This site poses the problem of covering a water-repelling patch on a helical surface while satisfying the backbone groups and charged side chains around it. The target is an HTH cro/C1-type domain-containing protein from Streptosporangiaceae, and the binder is a nanobody. All structures and outcomes here come from a computer model, plausible but untested by experiment.

Target sequence: MHTTTATTRPAIRLRRSQWDRRMNEKGLTTALARAEAIGVSRWTVGRIESGEMRPGEHFIAAVLLARPDMKFEELFEVVEESS

Starting nanobody: QVQLQESGGGLVQAGGSLRLSCAASGNISSRDIWGWYRQAPGKERELVAGILSGGSTNYADSVKGRFTISRDNAKNTVYLQMNSLKPEDTAVYYCAVLLMVGGRFSSENLYWGQGTQVTVSS

Co-folded model of the target and the binder:
């Protein structure tokens, strides 16, 4: 594997207000309820919601599997980050 | 493109068992993830069981302890073993795969099977 030096790289962020709205529409109003619905730990949901942790591939996959009625671009955004 | 074909549905008495299979055509990798969903008349489609790339599984509360998802990467196939079936399990069951493309998951790469009917009689 080559090490790449890039000025930016794609990264994923949670669209927090859209996330809250869509989860609340389904009655999932707490981090615990959301964690149970998508099959991840409450700690992970809380950290991602607070911005302390970025959504990884496992979290994104779990969400999209649990809520196929919700689109990736509704809940997440792809941004460019400095490396 | 990915095409999915479910099999194993049918009519079964309450307390019985069925095993659903879903075979994929096309390129599926160990990083791609699978789910089984169901939709009963008048209800929205719900995730029944999911299996992620690391083998982690997730189940709806209503099926925990009764249903088991598993995958066979060599055959590009996922299974749903359904035990202790109840009339409320009656639904069309759908297989889906979510592909990782370019290092990311996106809704555009979620592919669905045609569905297979499961009917549980009392």
């Amino acid at each position: 594997m080559h090490t790449t030096t890039a000025t930016t790289r794609p990264a994923i962020r949670l669209r927090r207000s859209q996330w809250d709205r869509r989860m609340n529409e389904k009655g999932l109003t707490t981090a615990l309820a959301r964690a149970e619905a998508i099959g991840v730990s409450r700690w992970t949901v809380g950290r991602i919601e607070s911005g302390e942790m970025r959504p990884g591939e496992h979290f994104i996959a779990a969400v999209l599997l649990a809520r196929p009625d919700m689109k990736f671009e509704e809940l997440f955004e792809v941004v460019e980050e400095s490396s | 493109q990915v095409q999915l074909q479910e099999s194993g549905g049918g009519l079964v008495q309450a307390g019985g068992s069925l095993r659903l299979s879903c075979a994929a055509s096309g390129n599926i990798s160990s990083r791609d993830i699978w789910g089984w969903y169901r939709q009963a008349p008048g209800k929205e489609r719900e995730l029944v069981a999911g299996i992620l790339s690391g083998g982690s599984t997730n189940y709806a509360d209503s099926v925990k302890g009764r249903f088991t998802i598993s995958r066979d990467n060599a055959k590009n196939t996922v299974y749903l073993q359904m035990n202790s079936l109840k009339p409320e399990d009656t639904a069309v069951y759908y297989c889906a795969v979510l592909l990782m493309v370019g290092g990311r998951f996106s809704s555009e790469n979620l592919y669905w099977g045609q569905g297979t009917q499961v009917t549980v009689s009392s």

Numbering is sequential along each chain, with no antibody scheme. Initially, the binder's Ile33, Tyr37 and Leu47 gather around target Leu65, while its Tyr37, Leu110 and Trp112 meet target Pro68. Binder Glu44 forms salt bridges with target Lys26 and Arg67. Each step makes replacements in the baseline, the best nanobody so far.

## Step 1: Positions 58 and 100

Q: What does N58I + M100L do in CDR2 and CDR3?

A: It is predicted to weaken binding, so the starting design stays. Binder Asn58 hydrogen-bonds to the backbone of target Ile38, and binder Met100 grazes target Glu57. The variant cannot be placed reliably, leaving the cause open.

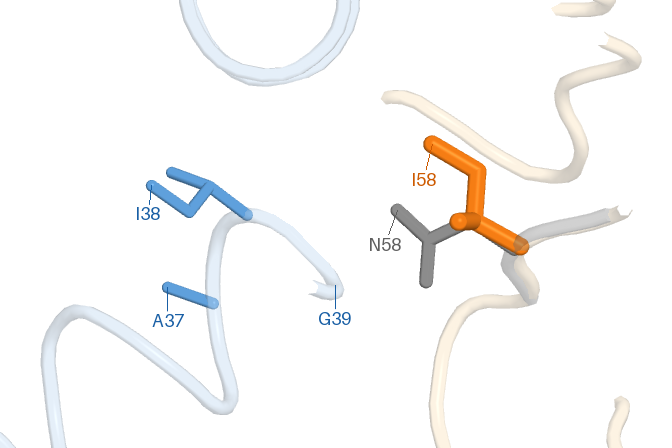
N58I overlaid on the earlier pose near target Ala37, Ile38 and Gly39, with the old side chain gray, the new one orange and target residues blue. In every panel, a dashed line is a polar contact in that particular model; the text goes by what most predictions agree on, which may be fewer bonds.

## Step 2: Position 106

Q: How does S106T in CDR3 fare?

A: It scores above the baseline and takes its place. Serine only brushes target Leu64 and Phe72, whereas threonine rests against Phe72. The added methyl group probably suits that aromatic ring, although binder Ser107 loses its packing against target Lys71.

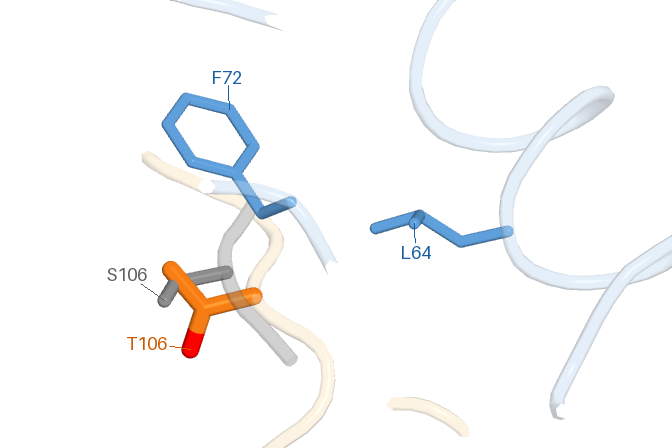
S106T beside target Leu64 and Phe72.

## Step 3: Positions 35 and 50

Q: What follows from G35N + G50L in CDR1 and CDR2?

A: The variant is far less likely to bind, by the model, and is dropped. Both glycines lightly touch target Leu65. No dependable complex emerges, perhaps because added side chains crowd the space that this leucine occupies.

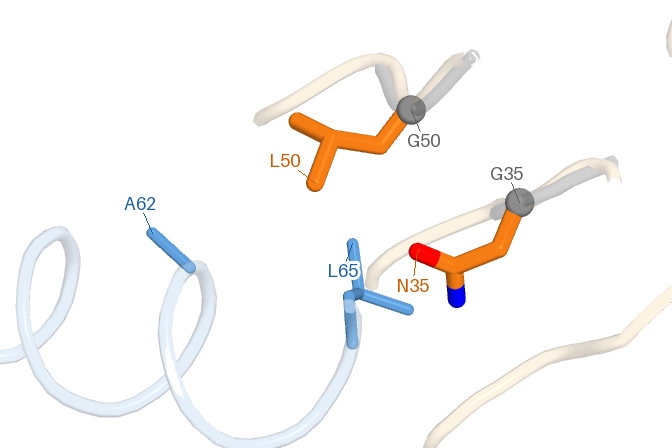
G35N + G50L overlaid on the earlier pose, with target Ala62 and Leu65.

## Step 4: Positions 52 and 104

Q: What happens with L52T + R104F in CDR2 and CDR3?

A: It scores far below the baseline, which stands. Binder Leu52 lies against target His58, and binder Arg104 against target Ile12. The variant's contacts are uncertain, but threonine may offer the histidine too little nonpolar surface.

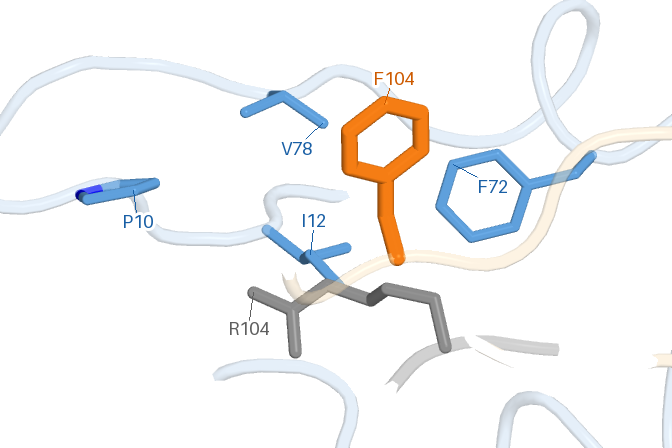
R104F with target Pro10, Ile12, Phe72 and Val78.

## Step 5: Positions 53 and 104

Q: And the pairing S53L + R104F?

A: It scores about level with the baseline and is not kept. In CDR2, Ser53 skims target Glu57, while Leu53 settles against Glu57 and His58. Binder Phe104 retains arginine's contact with target Ile12, and binder Leu52 reaches target Ala62. The extra contacts bring no evident benefit, but the tolerance of R104F suggests that L52T causes the loss in step 4.

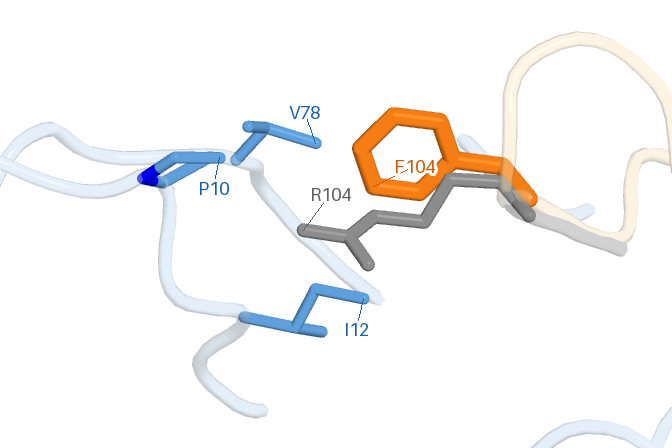
R104F near target Pro10, Ile12 and Val78.

## Step 6: Positions 53 and 110

Q: How does S53D + L110I compare?

A: It is far inferior by the score and is discarded. Binder Ser53 sits near target Glu57, and Leu110 in CDR3 leans on target Pro68. The new arrangement is unresolved: aspartate might repel the glutamate, or isoleucine's branching might fit the proline poorly.

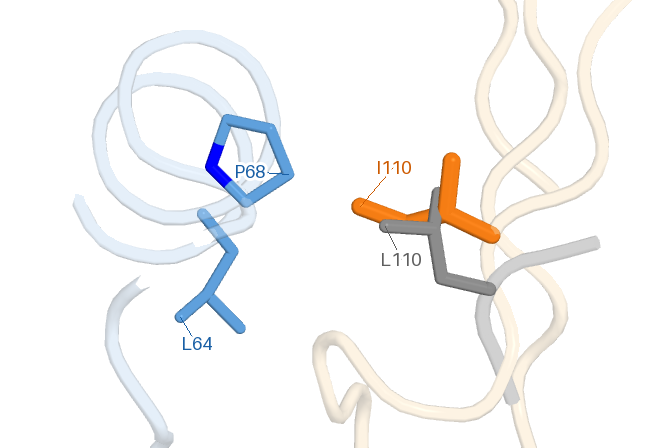
L110I beside target Leu64 and Pro68.

## Step 7: Positions 107 and 110

Q: What comes of S107Q + L110I, both in CDR3?

A: The pair is predicted to diminish binding, and the baseline holds. Binder Ser107 hydrogen-bonds to the backbone of target Phe72, which the longer glutamine may overshoot. With no trustworthy pose, and the side chain facing target Pro68 also changed, neither replacement can be singled out.

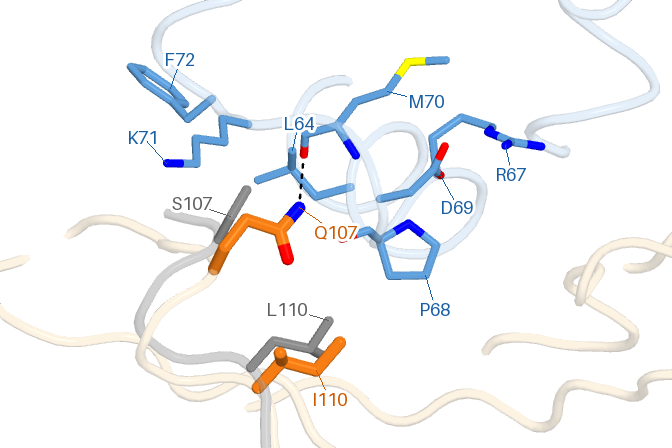
S107Q + L110I with target Leu64 and the stretch from Arg67 to Phe72.

## Step 8: Positions 100 and 105

Q: What is the effect of M100W + F105M in CDR3?

A: Predicted binding weakens sharply, so neither is kept. In the baseline, both residues contact target Glu57, and Phe105 also covers target Ala61. The model cannot settle the variant's position; tryptophan's bulk or the loss of the flat phenyl ring could be responsible.

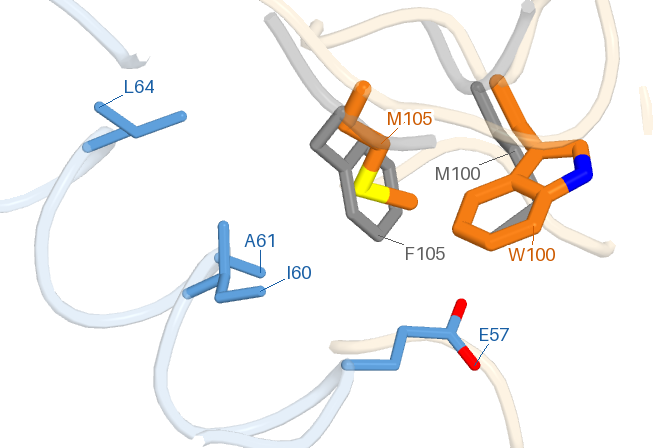
M100W + F105M with target Glu57, Ile60, Ala61 and Leu64.

## Step 9: Positions 58 and 104

Q: Where does N58S + R104S land?

A: It scores far below the baseline and is set aside. Binder Asn58 now rests on target Gly39, and binder Arg104 on target Ile12. Serine may be too short for either contact, though no reliable structure shows this.

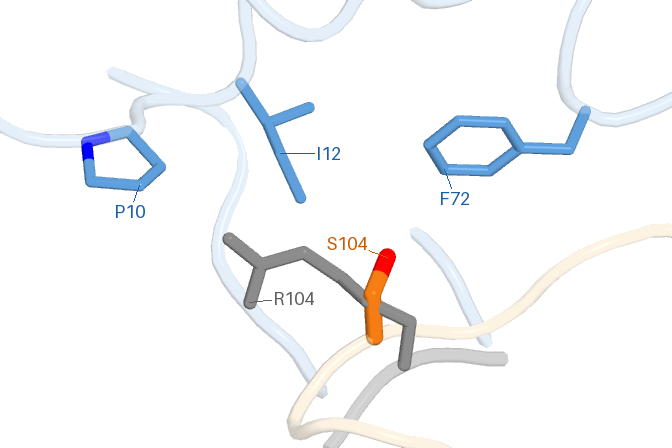
R104S near target Pro10, Ile12 and Phe72.

## Step 10: Positions 33 and 104

Q: What about I33L + R104Y?

A: By the model, this variant is much less likely to bind, and the baseline remains. Ile33 in CDR1 covers target Ala61 and Leu65, while binder Arg104 meets target Ile12. The new contacts are unknown. Since position 104 tolerates a ring in step 5, leucine's different branching is a suspect, but so is tyrosine's hydroxyl.

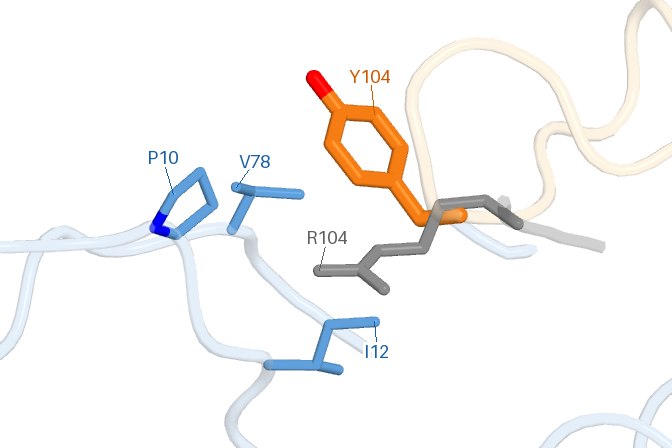
R104Y with target Pro10, Ile12 and Val78.

## Step 11: Positions 52 and 107

Q: How does the design respond to L52F + S107N?

A: The pair is predicted to boost binding greatly and becomes the baseline. Where Leu52 meets target His58, Phe52 spreads across His58, Ala61 and Ala62. Asn107 keeps serine's hydrogen bond to the backbone of target Phe72 and adds packing against Lys71. Binder Ile33 loses target Ala61, and binder Leu98 loses target Leu64. Small alanines plausibly leave room for a broad ring, but the gain belongs to the pair.

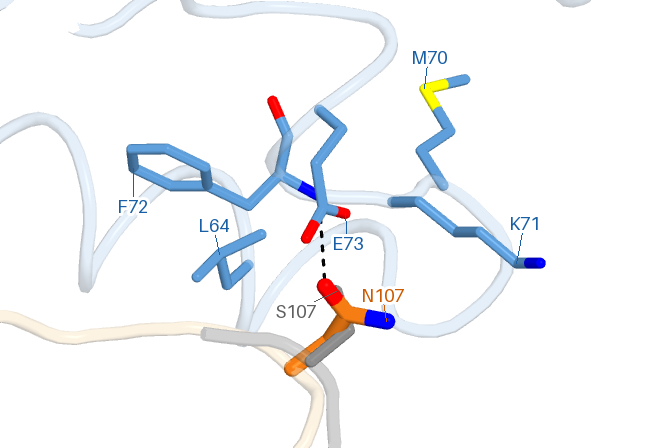
S107N among target Leu64, Met70, Lys71, Phe72 and Glu73.

## Step 12: Position 52

Q: What does F52N do on its own?

A: It is predicted to weaken binding severely, so phenylalanine stays. The ring covers target His58, Ala61 and Ala62, while small, polar asparagine yields no credible pose. This isolated replacement suggests that a broad nonpolar surface matters here.

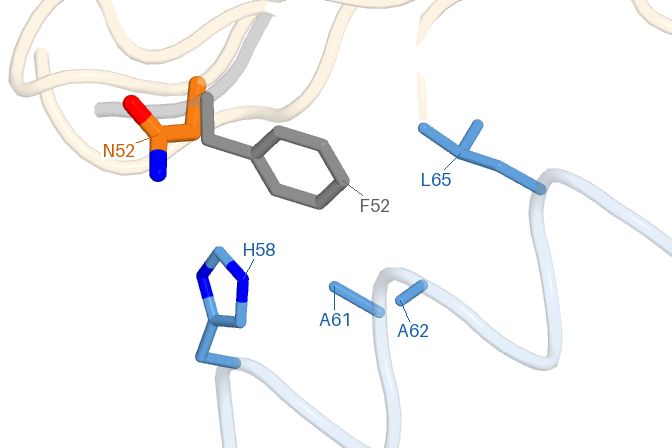
F52N overlaid on the earlier pose, with target His58, Ala61, Ala62 and Leu65.

## Step 13: Positions 98 and 104

Q: What results from L98G + R104G in CDR3?

A: The variant is far inferior by the score and is dropped. In this baseline, binder Leu98 contacts target Ala61 and Leu65, and binder Arg104 lies along target Phe72 and Val78. Glycines remove those side chains and may loosen the loop, which could explain why no clear docking emerges.

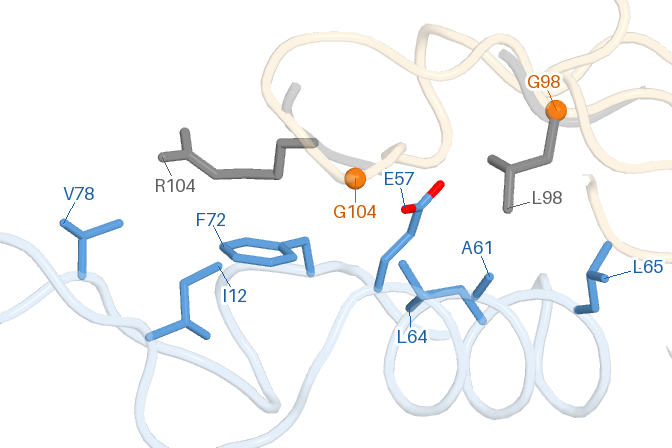
L98G + R104G with target residues including Ala61, Leu65, Phe72 and Val78.

## Step 14: Positions 107 and 108

Q: How does N107L + E108R perform in CDR3?

A: It scores far below the baseline and is not adopted. Binder Glu108 is near the like-charged target Glu73, so arginine looks attractive. However, leucine's side chain cannot hydrogen-bond to the backbone of target Phe72, as Asn107 does. That loss may dominate, although the variant's placement is too uncertain to tell.

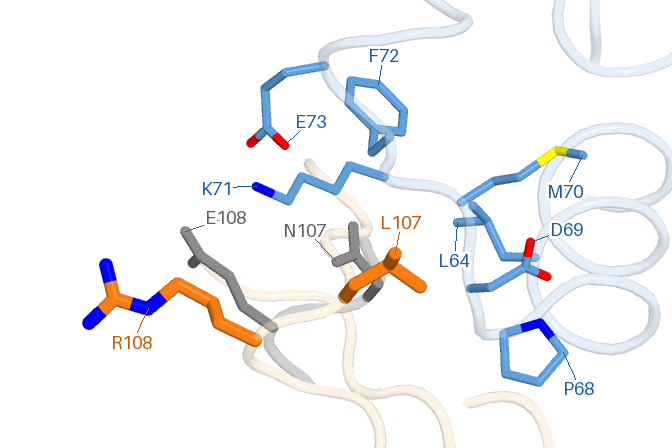
N107L + E108R with target Leu64 and the stretch from Pro68 to Glu73.

## Step 15: Position 98

Q: What does L98Y change?

A: It is predicted to diminish binding greatly, so leucine stays. Leu98 meets target Ala61 and Leu65; tyrosine meets Leu64 and Leu65 and hydrogen-bonds to the Leu64 backbone. Binder Ile33 regains target Ala61 and binder Asn107 bonds to the backbone of target Pro68, while binder Thr106 leaves target Phe72. These contacts do not readily explain so large a drop.

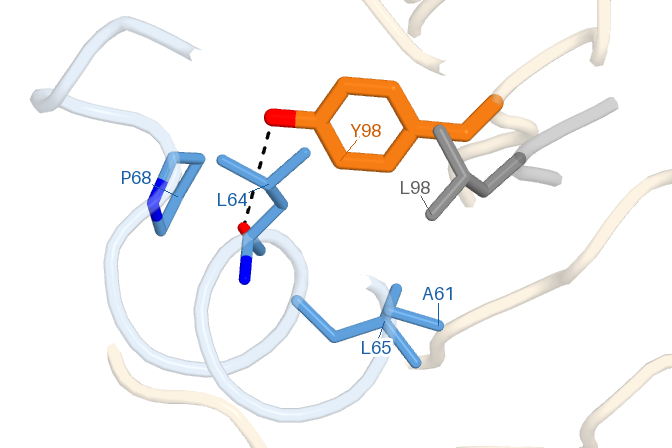
L98Y among target Ala61, Leu64, Leu65 and Pro68.

## Step 16: Positions 58 and 104

Q: How does N58F + R104Q turn out?

A: Predicted binding is about unchanged, and the baseline stands. Phe58 extends asparagine's contact with target Gly39 to Ala37 and Ile38. Gln104 keeps target Phe72 but trades Val78 for Ile12, and binder Arg31 gains a salt bridge to target Glu57. The effects may be small or may cancel.

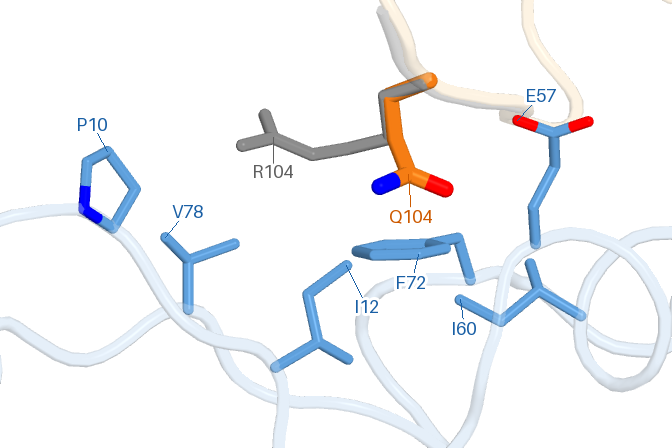
R104Q with target residues including Ile12, Phe72 and Val78.

## Step 17: Positions 52 and 98

Q: What happens with F52V + L98I?

A: The model makes binding far less likely, and both are discarded. Binder Phe52 and Leu98 cover the target helix between His58 and Leu65. Valine and isoleucine remain nonpolar but branch near the backbone and may cover it less well; no firm pose is available to check.

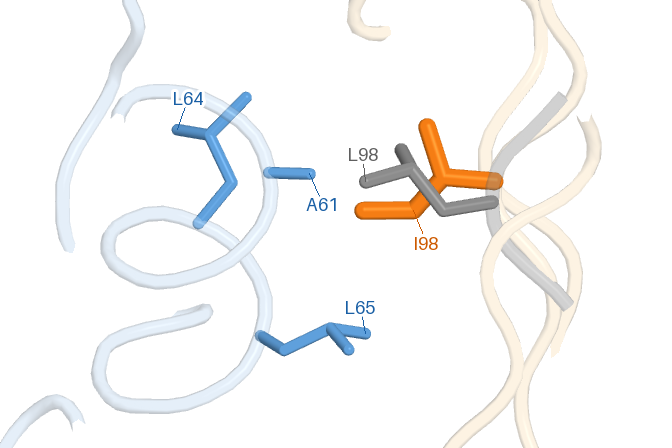
L98I overlaid on the earlier pose, with target Ala61, Leu64 and Leu65.

## Step 18: Position 105

Q: Where does F105Y leave the design?

A: It roughly ties the baseline by the score and is not carried forward. Tyrosine preserves phenylalanine's contacts with target Glu57 and Ala61, and its backbone gains a hydrogen bond to Glu57. The shared ring probably does most of the work.

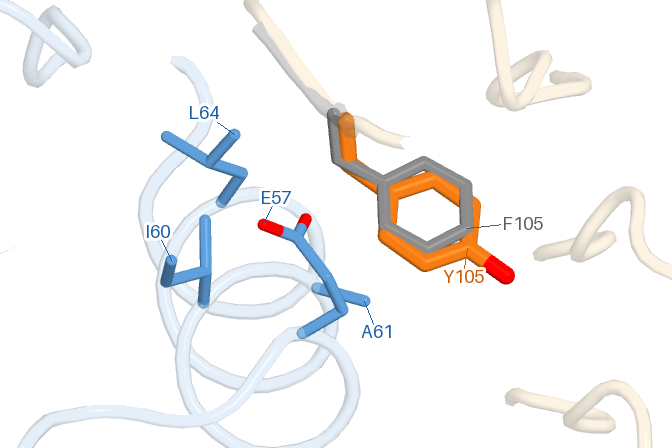
F105Y beside target Glu57, Ile60, Ala61 and Leu64.

## Step 19: Positions 33 and 58

Q: What follows from I33V + N58K?

A: The pair is predicted to strengthen binding and becomes the baseline. Val33 keeps isoleucine's contact with target Leu65. Where Asn58 rests on target Gly39, Lys58 lies along Ile38 and Gly39 and hydrogen-bonds to the Ala37 backbone. Binder Leu98 regains target Leu64, while binder Leu47 loses target Ala66. Lysine's long chain and amino tip may suit this helix end, though its share is not isolated.

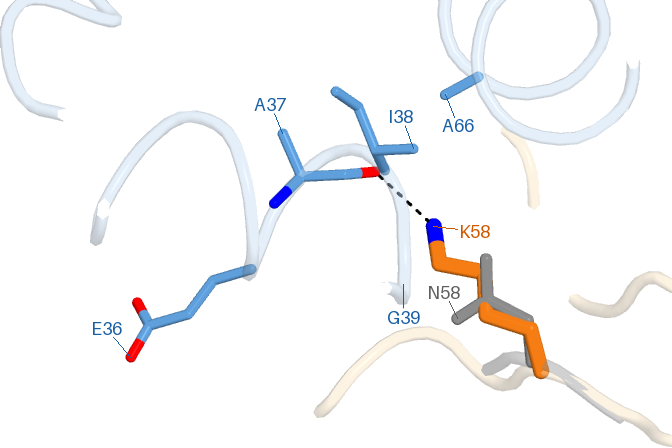
N58K with target Glu36, Ala37, Ile38, Gly39 and Ala66.

## What the predictions favor

The best design comes from step 19, carries I33V + L52F + N58K + S106T + S107N, and scores far above the start, with a confidently modelled interface.

Final nanobody: QVQLQESGGGLVQAGGSLRLSCAASGNISSRDVWGWYRQAPGKERELVAGIFSGGSTKYADSVKGRFTISRDNAKNTVYLQMNSLKPEDTAVYYCAVLLMVGGRFTNENLYWGQGTQVTVSS

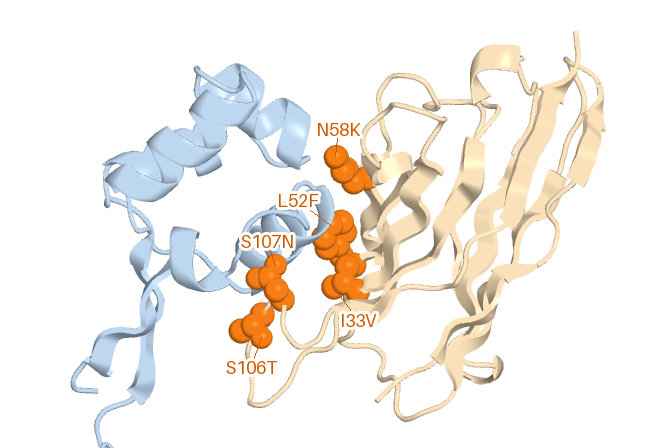
The whole final complex, with the target pale blue, the binder pale orange and side chains that differ from the start as orange spheres.

The predictions favor a close-fitting nonpolar cover for target Ala61, Ala62, Leu64 and Leu65. On the binder, that means a broad ring at 52, leucine at 98, phenylalanine or tyrosine at 105, and valine or isoleucine at 33. Binder Tyr37, Leu47, Leu110 and Trp112 complete the cover over target Leu65 and Pro68, though none is tested alone.

Around the edge, the model favors threonine at binder position 106 against target Phe72, and side chains that both pack and hydrogen-bond to the target backbone. Binder Asn107 bonds to target Met70 and Phe72, and binder Lys58 to target Ala37, though each arrives as part of a pair. Binder position 104 accepts arginine, phenylalanine or glutamine in some combinations.

The clearest things to avoid in the binder are asparagine at 52 and tyrosine at 98. Paired replacements also caution against enlarging Gly35 and Gly50, placing an acid at 53, shrinking 104 drastically or making 107 nonpolar. Extra contacts alone do not ensure stronger predicted binding.